Biochemist: A tryptophan sits in a loop at this site, near an exposed strand and a helix. The target is a 4-oxalocrotonate tautomerase family enzyme from Micromonosporaceae, possibly just one domain, with this sequence: MPFIDVRIFEERLTPAVQEALVTRLSDAVGDVLGADARAQTWVVLTGAPADRWGIGGVPARPPAPAADDAGDRDTDGRDTGSQPMDSEGPER

The starting minibinder is: MSIYELYEAVKRAIEEASKKGNAEVTLVLSDEDNGRLDILRVSFDGDEEKRAALFIKLAEILLDI

The predicted pose of the binder on its target:
């Protein structure tokens, strides 16, 4: 049976992304191998918080908060992320 | 990652697994600028052509989210 194991940053695994991955990855199996294979496909999603990834001995930085990109992407130019880090920590 | 880099990475991963008779193939998609680091592992017995086609479709789905 096909087994698909995906590991990505936990911050990217919103409920919508989880449903899309399970469905779309399984559909891809069906497209290539047929419906019986799709029915037997296992998909496992593992999210790891970015600060639990080490790259070259350094913890990874989390991606920008993604879940809030809904705003209909307005027409153009949104340098939203306006204040980059101007809060180097109200408090440590 | 561009689509051409994806195709080359998939072809290389499948060739390496086939030389060792390994049914498991692992692909790493990495893009530091966008904070992406995805690991896709797939276990499946099949000829190399179908494995490559499947991997490409799976990787494109990951890149699309």
């Amino acid at each position: 049976m096909p087994f698909i194991d995906v590991r990505i940053f936990e911050e990217r695994l919103t409920p919508a992304v989880q449903e899309a991955l399970v469905t779309r990855l399984s559909d891809a199996v069906g497209d290539v191998l047929g419906a019986d294979a799709r029915a037997q496909t296992w998909v496992v999603l593992t999210g790891a918080p970015a600060d639990r990834w080490g790259i070259g001995g350094v913890p990874a930085r989390p991606p920008a908060p993604a879940a809030d990109d809904a705003g209909d992407r307005d027409t153009d130019g949104r340098d939203t992320g306006s204040q980059p880090m101007d809060s180097e920590g109200p408090e440590r | 990652m561009s689509i051409y880099e994806l195709y080359e990475a998939v072809k290389r991963a499948i060739e390496e697994a086939s030389k060792k008779g390994n049914a498991e193939v692992t692909l790493v998609l990495s893009d530091e600028d966008n904070g992406r680091l995805d690991i896709l592992r797939v276990s499946f017995d099949g000829d190399e052509e179908k494995r490559a086609a499947l991997f490409i479709k799976l990787a494109e789905i990951l890149l699309d989210i």

Structural biologist: That is the target's Trp53. The binder lays its second strand along the target's, and its second helix against the target's helix. Every structure and outcome here reflects how a prediction model sees the interface, and none is a measurement.

Biochemist: Binder Ser43, in that strand, shares a backbone hydrogen bond with target Phe3. What does p.Ser43Ile do?

Structural biologist: It is predicted to improve binding. Ile43 keeps the bond and also leans against Phe3, probably because a branched hydrocarbon suits both a strand and an aromatic neighbor. This variant becomes the running best.

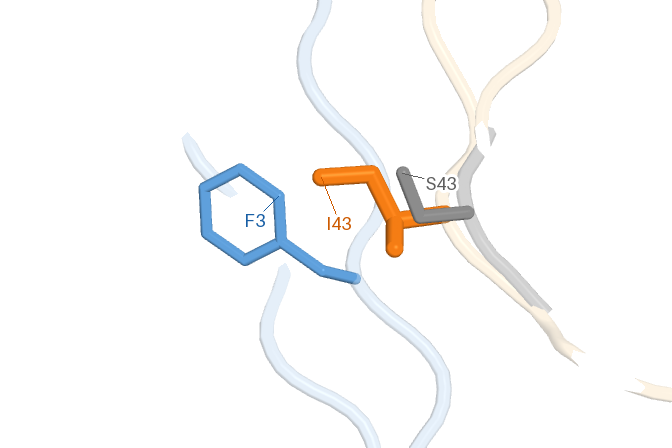
Binder p.Ser43Ile beside target Phe3, with the old side chain gray, the new one orange and target residues blue. In every panel, a dashed line is a polar contact in that particular model; the description keeps to bonds found in a majority of the models.

Biochemist: What about p.Leu37Pro, p.Lys57Arg and p.Asp64Ala together? Strand residue Leu37 touches target Phe9, Trp53 and Ile55. In the helix, Lys57 touches target Ala28 and Val32 and pairs with Asp31, while Asp64 pairs with target Arg24.

Structural biologist: Predicted affinity increases, and all three carry forward. Pro37 retains Phe9 and Trp53, Arg57 keeps only the Asp31 pairing, and Ala64 has no lasting contact. Proline may stiffen the strand's start, but no replacement can take individual credit.

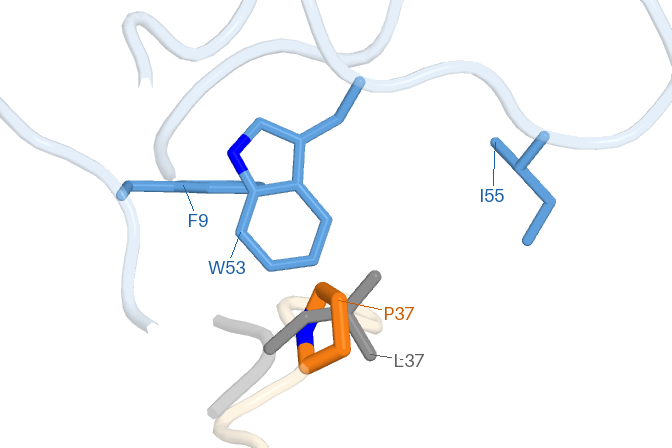
Binder p.Leu37Pro with target Phe9, Trp53 and Ile55.

Biochemist: Binder Asp38 touches target Ile8 and forms a salt bridge with Arg12, and loop residue Phe44 touches target Leu33. How do p.Asp38Ala and p.Phe44Val fare?

Structural biologist: The modelled interface improves, so both join the running best. Ala38 just grazes target Arg7 and Ile8, Val44 meets Pro2, and binder Lys50 and Leu54 gain contact with target Val32 and Ala28, respectively. Smaller side chains may let the helix settle closer.

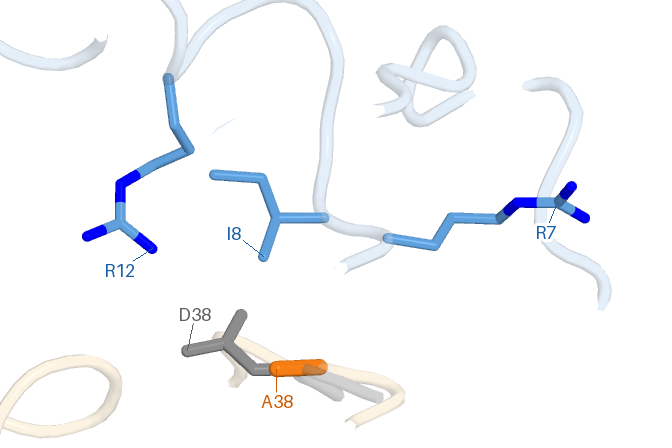
Binder p.Asp38Ala with target Arg7, Ile8 and Arg12.

Biochemist: And p.Phe55Tyr, at a binder helix position with no regular target partner?

Structural biologist: That is predicted to impair binding, and is dropped. Tyr55 has no partner either, but binder Ile39 and Arg57 loosen from target Arg7 and Asp31. The hydroxyl might disturb the binder's own core.

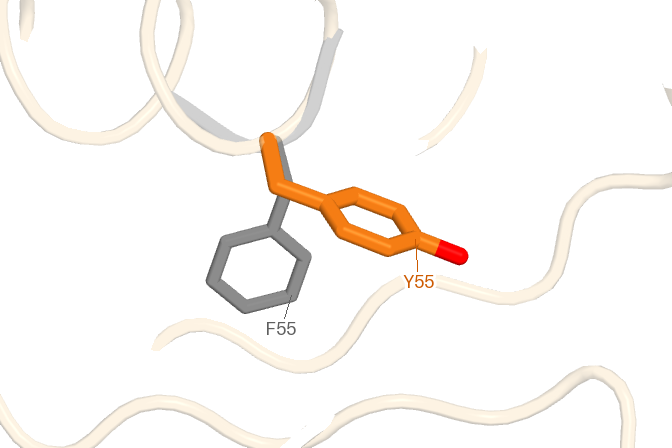
Binder p.Phe55Tyr, with no target residue near enough to draw.

Biochemist: Binder Leu62, in the helix, rests against target Val6 and Leu21. What follows from p.Leu62Ile?

Structural biologist: Predicted affinity holds steady, so leucine stays. Ile62 keeps Val6, trades Leu21 for Leu25 and makes a backbone hydrogen bond to target Arg12. This greasy patch apparently accepts either isomer.

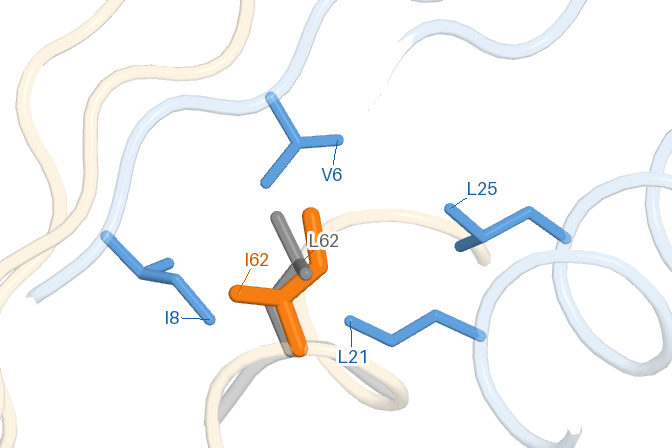
Binder p.Leu62Ile with target Val6, Ile8, Leu21 and Leu25.

Biochemist: Binder Arg36, on the strand, lies against the similarly charged target Arg12; loop Gly46 and helical Ala52 have no consistent contacts. What about p.Arg36Asp, p.Gly46Ala and p.Ala52Ile?

Structural biologist: The modelled interface is about as good as before, and none is kept. Asp36 pairs with Arg12 and touches target Phe9, Ala46 reaches Leu33, and Ile52 finds nothing. Those additions bring no evident net benefit.

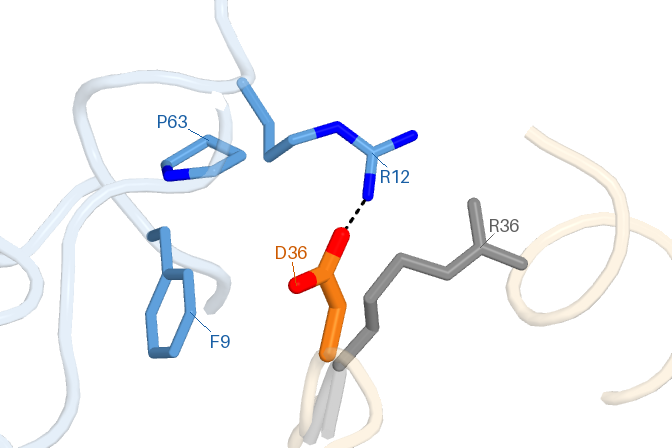
Binder p.Arg36Asp with target Phe9, Arg12 and Pro63.

Biochemist: The binder's terminal Ile65 touches target Leu21 and hydrogen-bonds through its backbone to Arg12. Does p.Ile65Gln matter?

Structural biologist: Predicted binding hardly changes, and isoleucine remains. Gln65 loses the bond but still reaches Leu21, suggesting that the chain's end tolerates a neutral polar group.

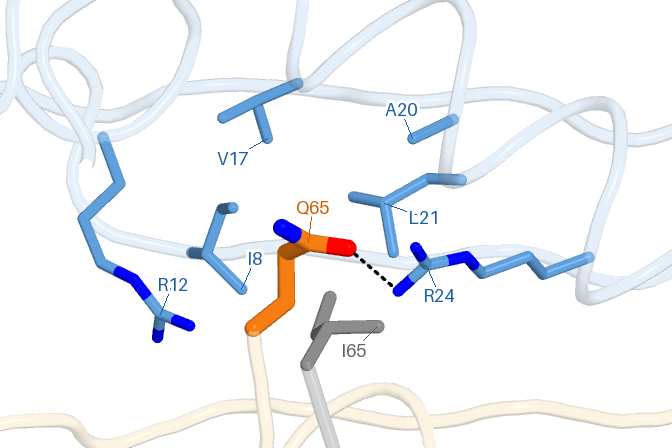
Binder p.Ile65Gln with target residues including Arg12, Leu21 and Arg24.

Biochemist: Take p.Arg36Met, p.Arg41Glu and p.Lys50Glu. Arg36 adjoins target Arg12, strand residue Arg41 has a backbone bond and salt bridge to target Asp5, and helical Lys50 touches target Val32 and Leu33.

Structural biologist: Predicted affinity decreases sharply, so all are discarded. Met36 still touches Arg12, Glu50 loses Val32, and Glu41 keeps the backbone bond but puts negative charge beside Asp5. Turning attraction into repulsion is a likely cause, though it isn't isolated.

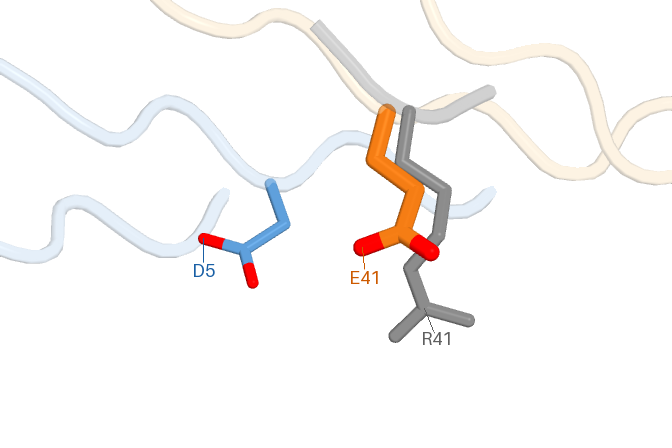
Binder p.Arg41Glu with target Asp5.

Biochemist: How about p.Leu40Glu, p.Ala53Ser and p.Arg57Met? Strand residue Leu40 brushes target Ile4, Asp5 and Val6, helical Ala53 brushes target Val32, and Arg57 pairs with target Asp31.

Structural biologist: The modelled interface deteriorates badly, and the running best stands. The binder adopts a different pose, with Glu40 out of contact, Ser53 skimming target Phe3 and Met57 against target Trp53. Charge at a hydrophobic position, the lost salt bridge, or both could be responsible.

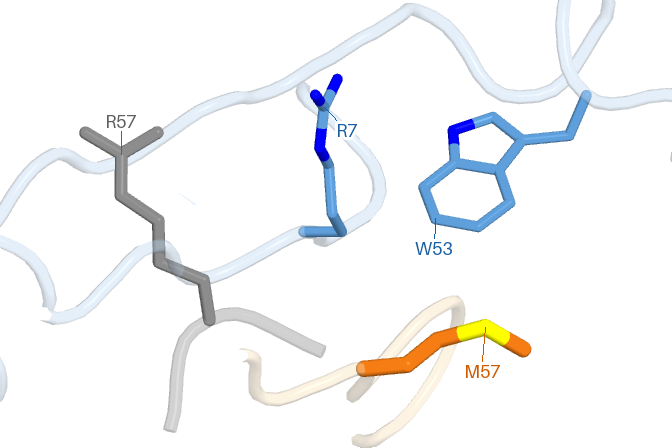
Binder p.Arg57Met with target Arg7 and Trp53, the old binder superimposed on the new pose.

Biochemist: In the binder's helix, Ala53 skims target Val32, Leu54 covers Ala28, Val29 and Val32, and Leu58 meets Ile4 and Leu25. What happens with p.Ala53Val, p.Leu54Ala and p.Leu58Ala?

Structural biologist: They are predicted to impair binding severely, and are left behind. The pose shifts, Val53 and Ala54 touch only Val32, and Ala58 scarcely reaches Leu25. Alanines are probably too short to fill this hydrophobic surface.

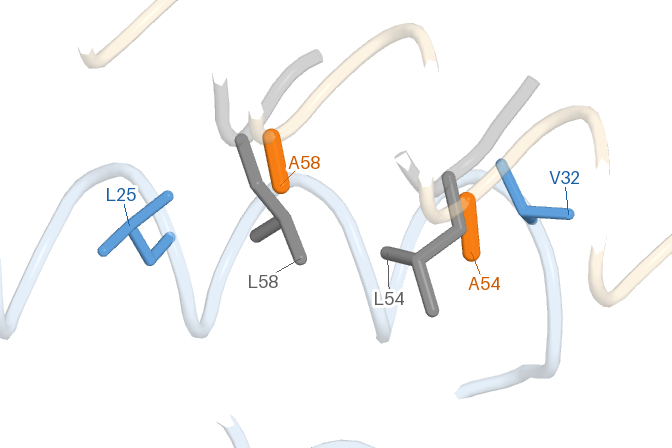
Binder p.Leu54Ala and p.Leu58Ala with target Leu25 and Val32, the old binder superimposed on the new pose.

Biochemist: Binder Asn34 is in a loop, without lasting target contact. And p.Asn34Thr?

Structural biologist: Predicted affinity is essentially unchanged, so Asn34 stays. Thr34 also lies clear of the target, which probably explains the indifference.

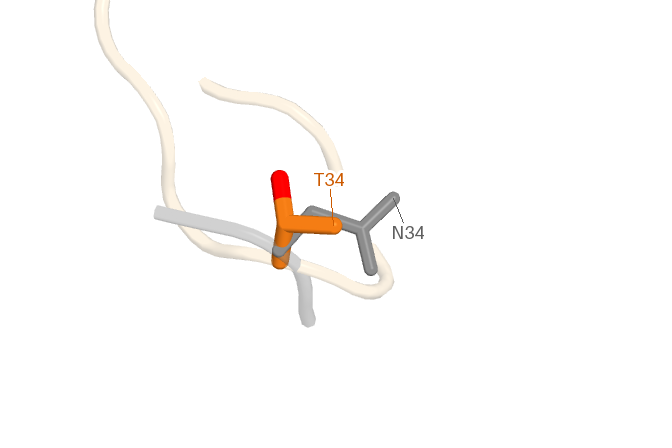
Binder p.Asn34Thr, with no target residue within drawing range.

Biochemist: Consider p.Arg36Trp, p.Leu40Met and p.Ile61Val. Arg36 adjoins target Arg12, Leu40 grazes the target's strand, and helical Ile61 touches target Arg24 and Leu25.

Structural biologist: A large decrease in predicted affinity rules that variant out. Trp36 spreads over target Phe9, Glu11, Arg12 and Pro63, Met40 presses on Ile4 and Val6, and Val61 keeps its partners. But binder Ile39, Arg41 and Lys50 lose packing, so the new side chains may prise neighboring surfaces apart.

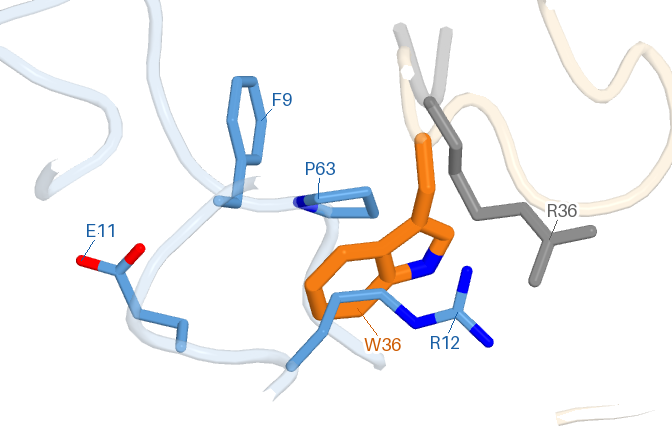
Binder p.Arg36Trp with target Phe9, Glu11, Arg12 and Pro63.

Biochemist: What if p.Arg36Asp, beside target Arg12, accompanies p.Phe55Tyr, away from the target?

Structural biologist: The modelled interface deteriorates greatly, and neither is adopted. Asp36 touches target Phe9 and pairs with Arg12, Tyr55 remains uninvolved, and binder Arg41 sits less snugly against target Asp5. Tyrosine is suspect from its earlier showing, but the contacts don't explain so large a loss.

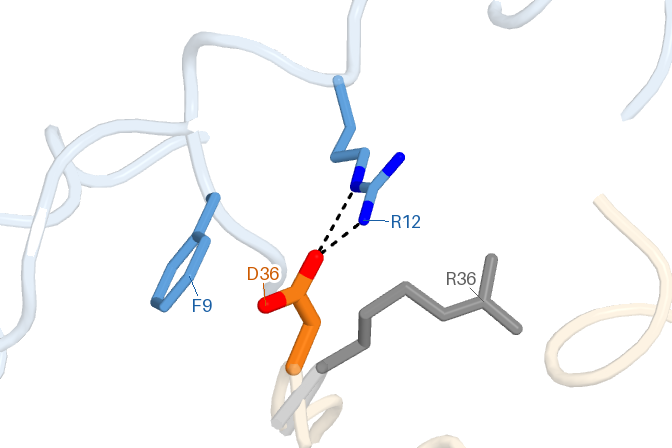
Binder p.Arg36Asp with target Phe9 and Arg12.

Biochemist: Binder Ile39 bonds to the backbone of target Arg7 and touches Arg7 and Trp53. Leu62 meets target Val6 and Leu21, and Ile65 meets Leu21 and Arg12. What of p.Ile39Lys, p.Leu62Met and p.Ile65Glu?

Structural biologist: Predicted affinity decreases steeply, so the running best holds. Met62 adds target Leu25, and Glu65 swaps its Arg12 bond for a salt bridge with Arg24. Lys39 keeps only the backbone bond. Losing hydrophobic cover for Trp53 while bringing positive charge near Arg7 may outweigh the additions.

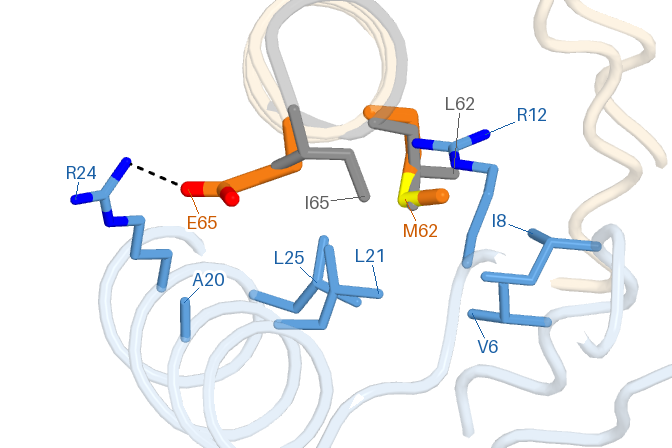
Binder p.Ile65Glu and p.Leu62Met with target residues including Val6, Leu21, Arg24 and Leu25.

Biochemist: And p.Arg36Glu with p.Leu40Ser, where the originals adjoin target Arg12 and lightly touch the target's strand?

Structural biologist: These are predicted to impair binding heavily, and are rejected. The binder can't be placed reliably, so there are no contacts to interpret. Every variant replacing Leu40 fares badly, hinting at a structural role, though it never changes alone.

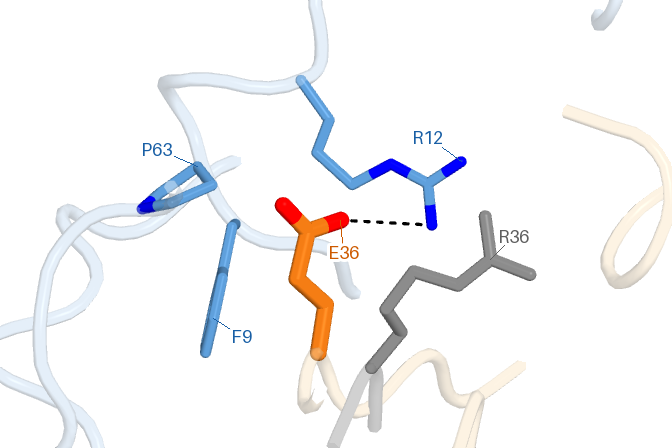
Binder p.Arg36Glu with target Phe9, Arg12 and Pro63.

Biochemist: What about p.Asn34Thr with p.Asp47Ser, both at binder loop positions lacking regular contacts?

Structural biologist: The modelled interface stays comparable, and neither carries forward. Both new residues remain unengaged, so these positions seem tolerant.

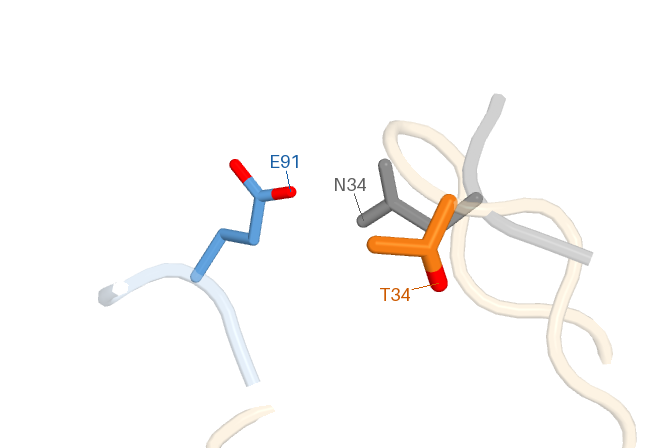
Binder p.Asn34Thr with target Glu91.

Biochemist: Arg36 neighbors target Arg12, and Lys50 touches target Val32 and Leu33. How do p.Arg36Lys and p.Lys50Arg compare?

Structural biologist: They leave predicted affinity about level, and aren't retained. Lys36 still faces Arg12, while Arg50 keeps only Leu33. Preserving long, positive side chains probably limits the effect.

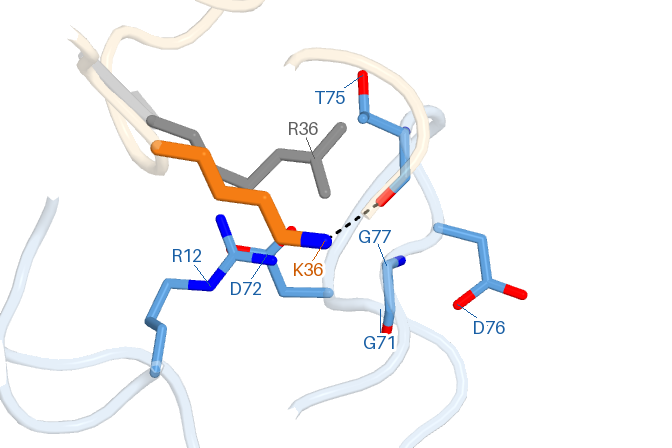
Binder p.Arg36Lys with target residues including Arg12, Asp72 and Asp76.

Biochemist: And p.Arg36Asp alone, replacing the positive charge beside target Arg12?

Structural biologist: Predicted binding is much the same, so arginine stays. Asp36 touches target Phe9, with no Arg12 salt bridge this time. The apparent charge conflict seems to cost little.

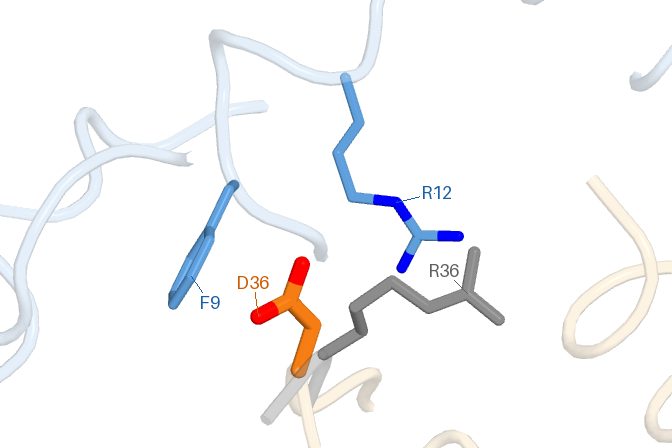
Binder p.Arg36Asp near target Phe9 and Arg12.

Biochemist: Which design comes out best overall?

Structural biologist: The one combining p.Leu37Pro, p.Asp38Ala, p.Ser43Ile, p.Phe44Val, p.Lys57Arg and p.Asp64Ala. Its interface is confidently modelled, and its predicted binding is far better than the start's: MSIYELYEAVKRAIEEASKKGNAEVTLVLSDEDNGRPAILRVIVDGDEEKRAALFIRLAEILLAI

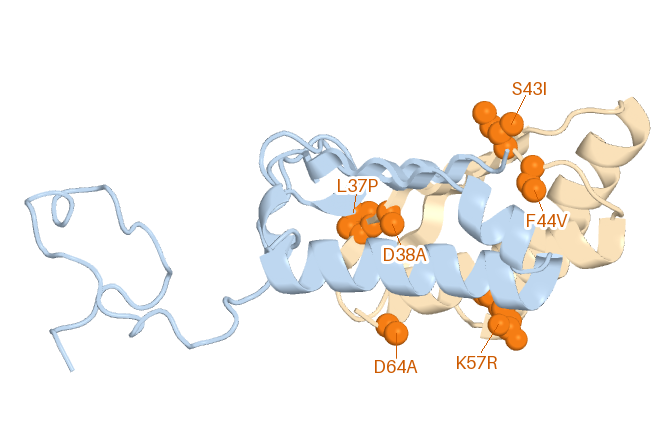
The final complex, with the target pale blue, the binder pale orange and side chains differing from the start as orange spheres.

Biochemist: So what does this target want from a binder?

Structural biologist: The predictions favor a strand whose positions 39, 41 and 43 bond to the backbone of target Arg7, Asp5 and Phe3. Isoleucine at binder 43 is the only gain traced to a single replacement. Grouped variants support Pro37 and Ile39 against target Trp53, Val44 against Pro2, and positive side chains at 41 and 57 for target Asp5 and Asp31.

On the binder's helix, they favor substantial hydrophobic residues at 54, 58, 61 and 62, covering the target's surface from Leu21 to Val32. Keep binder Leu40 and Phe55, despite their scant target contact. Avoid tyrosine at 55, and be wary of acid at 41, lysine at 39 and alanines at 54 and 58. Adding salt bridges to target Arg12 or Arg24 brings no predicted gain in these variants.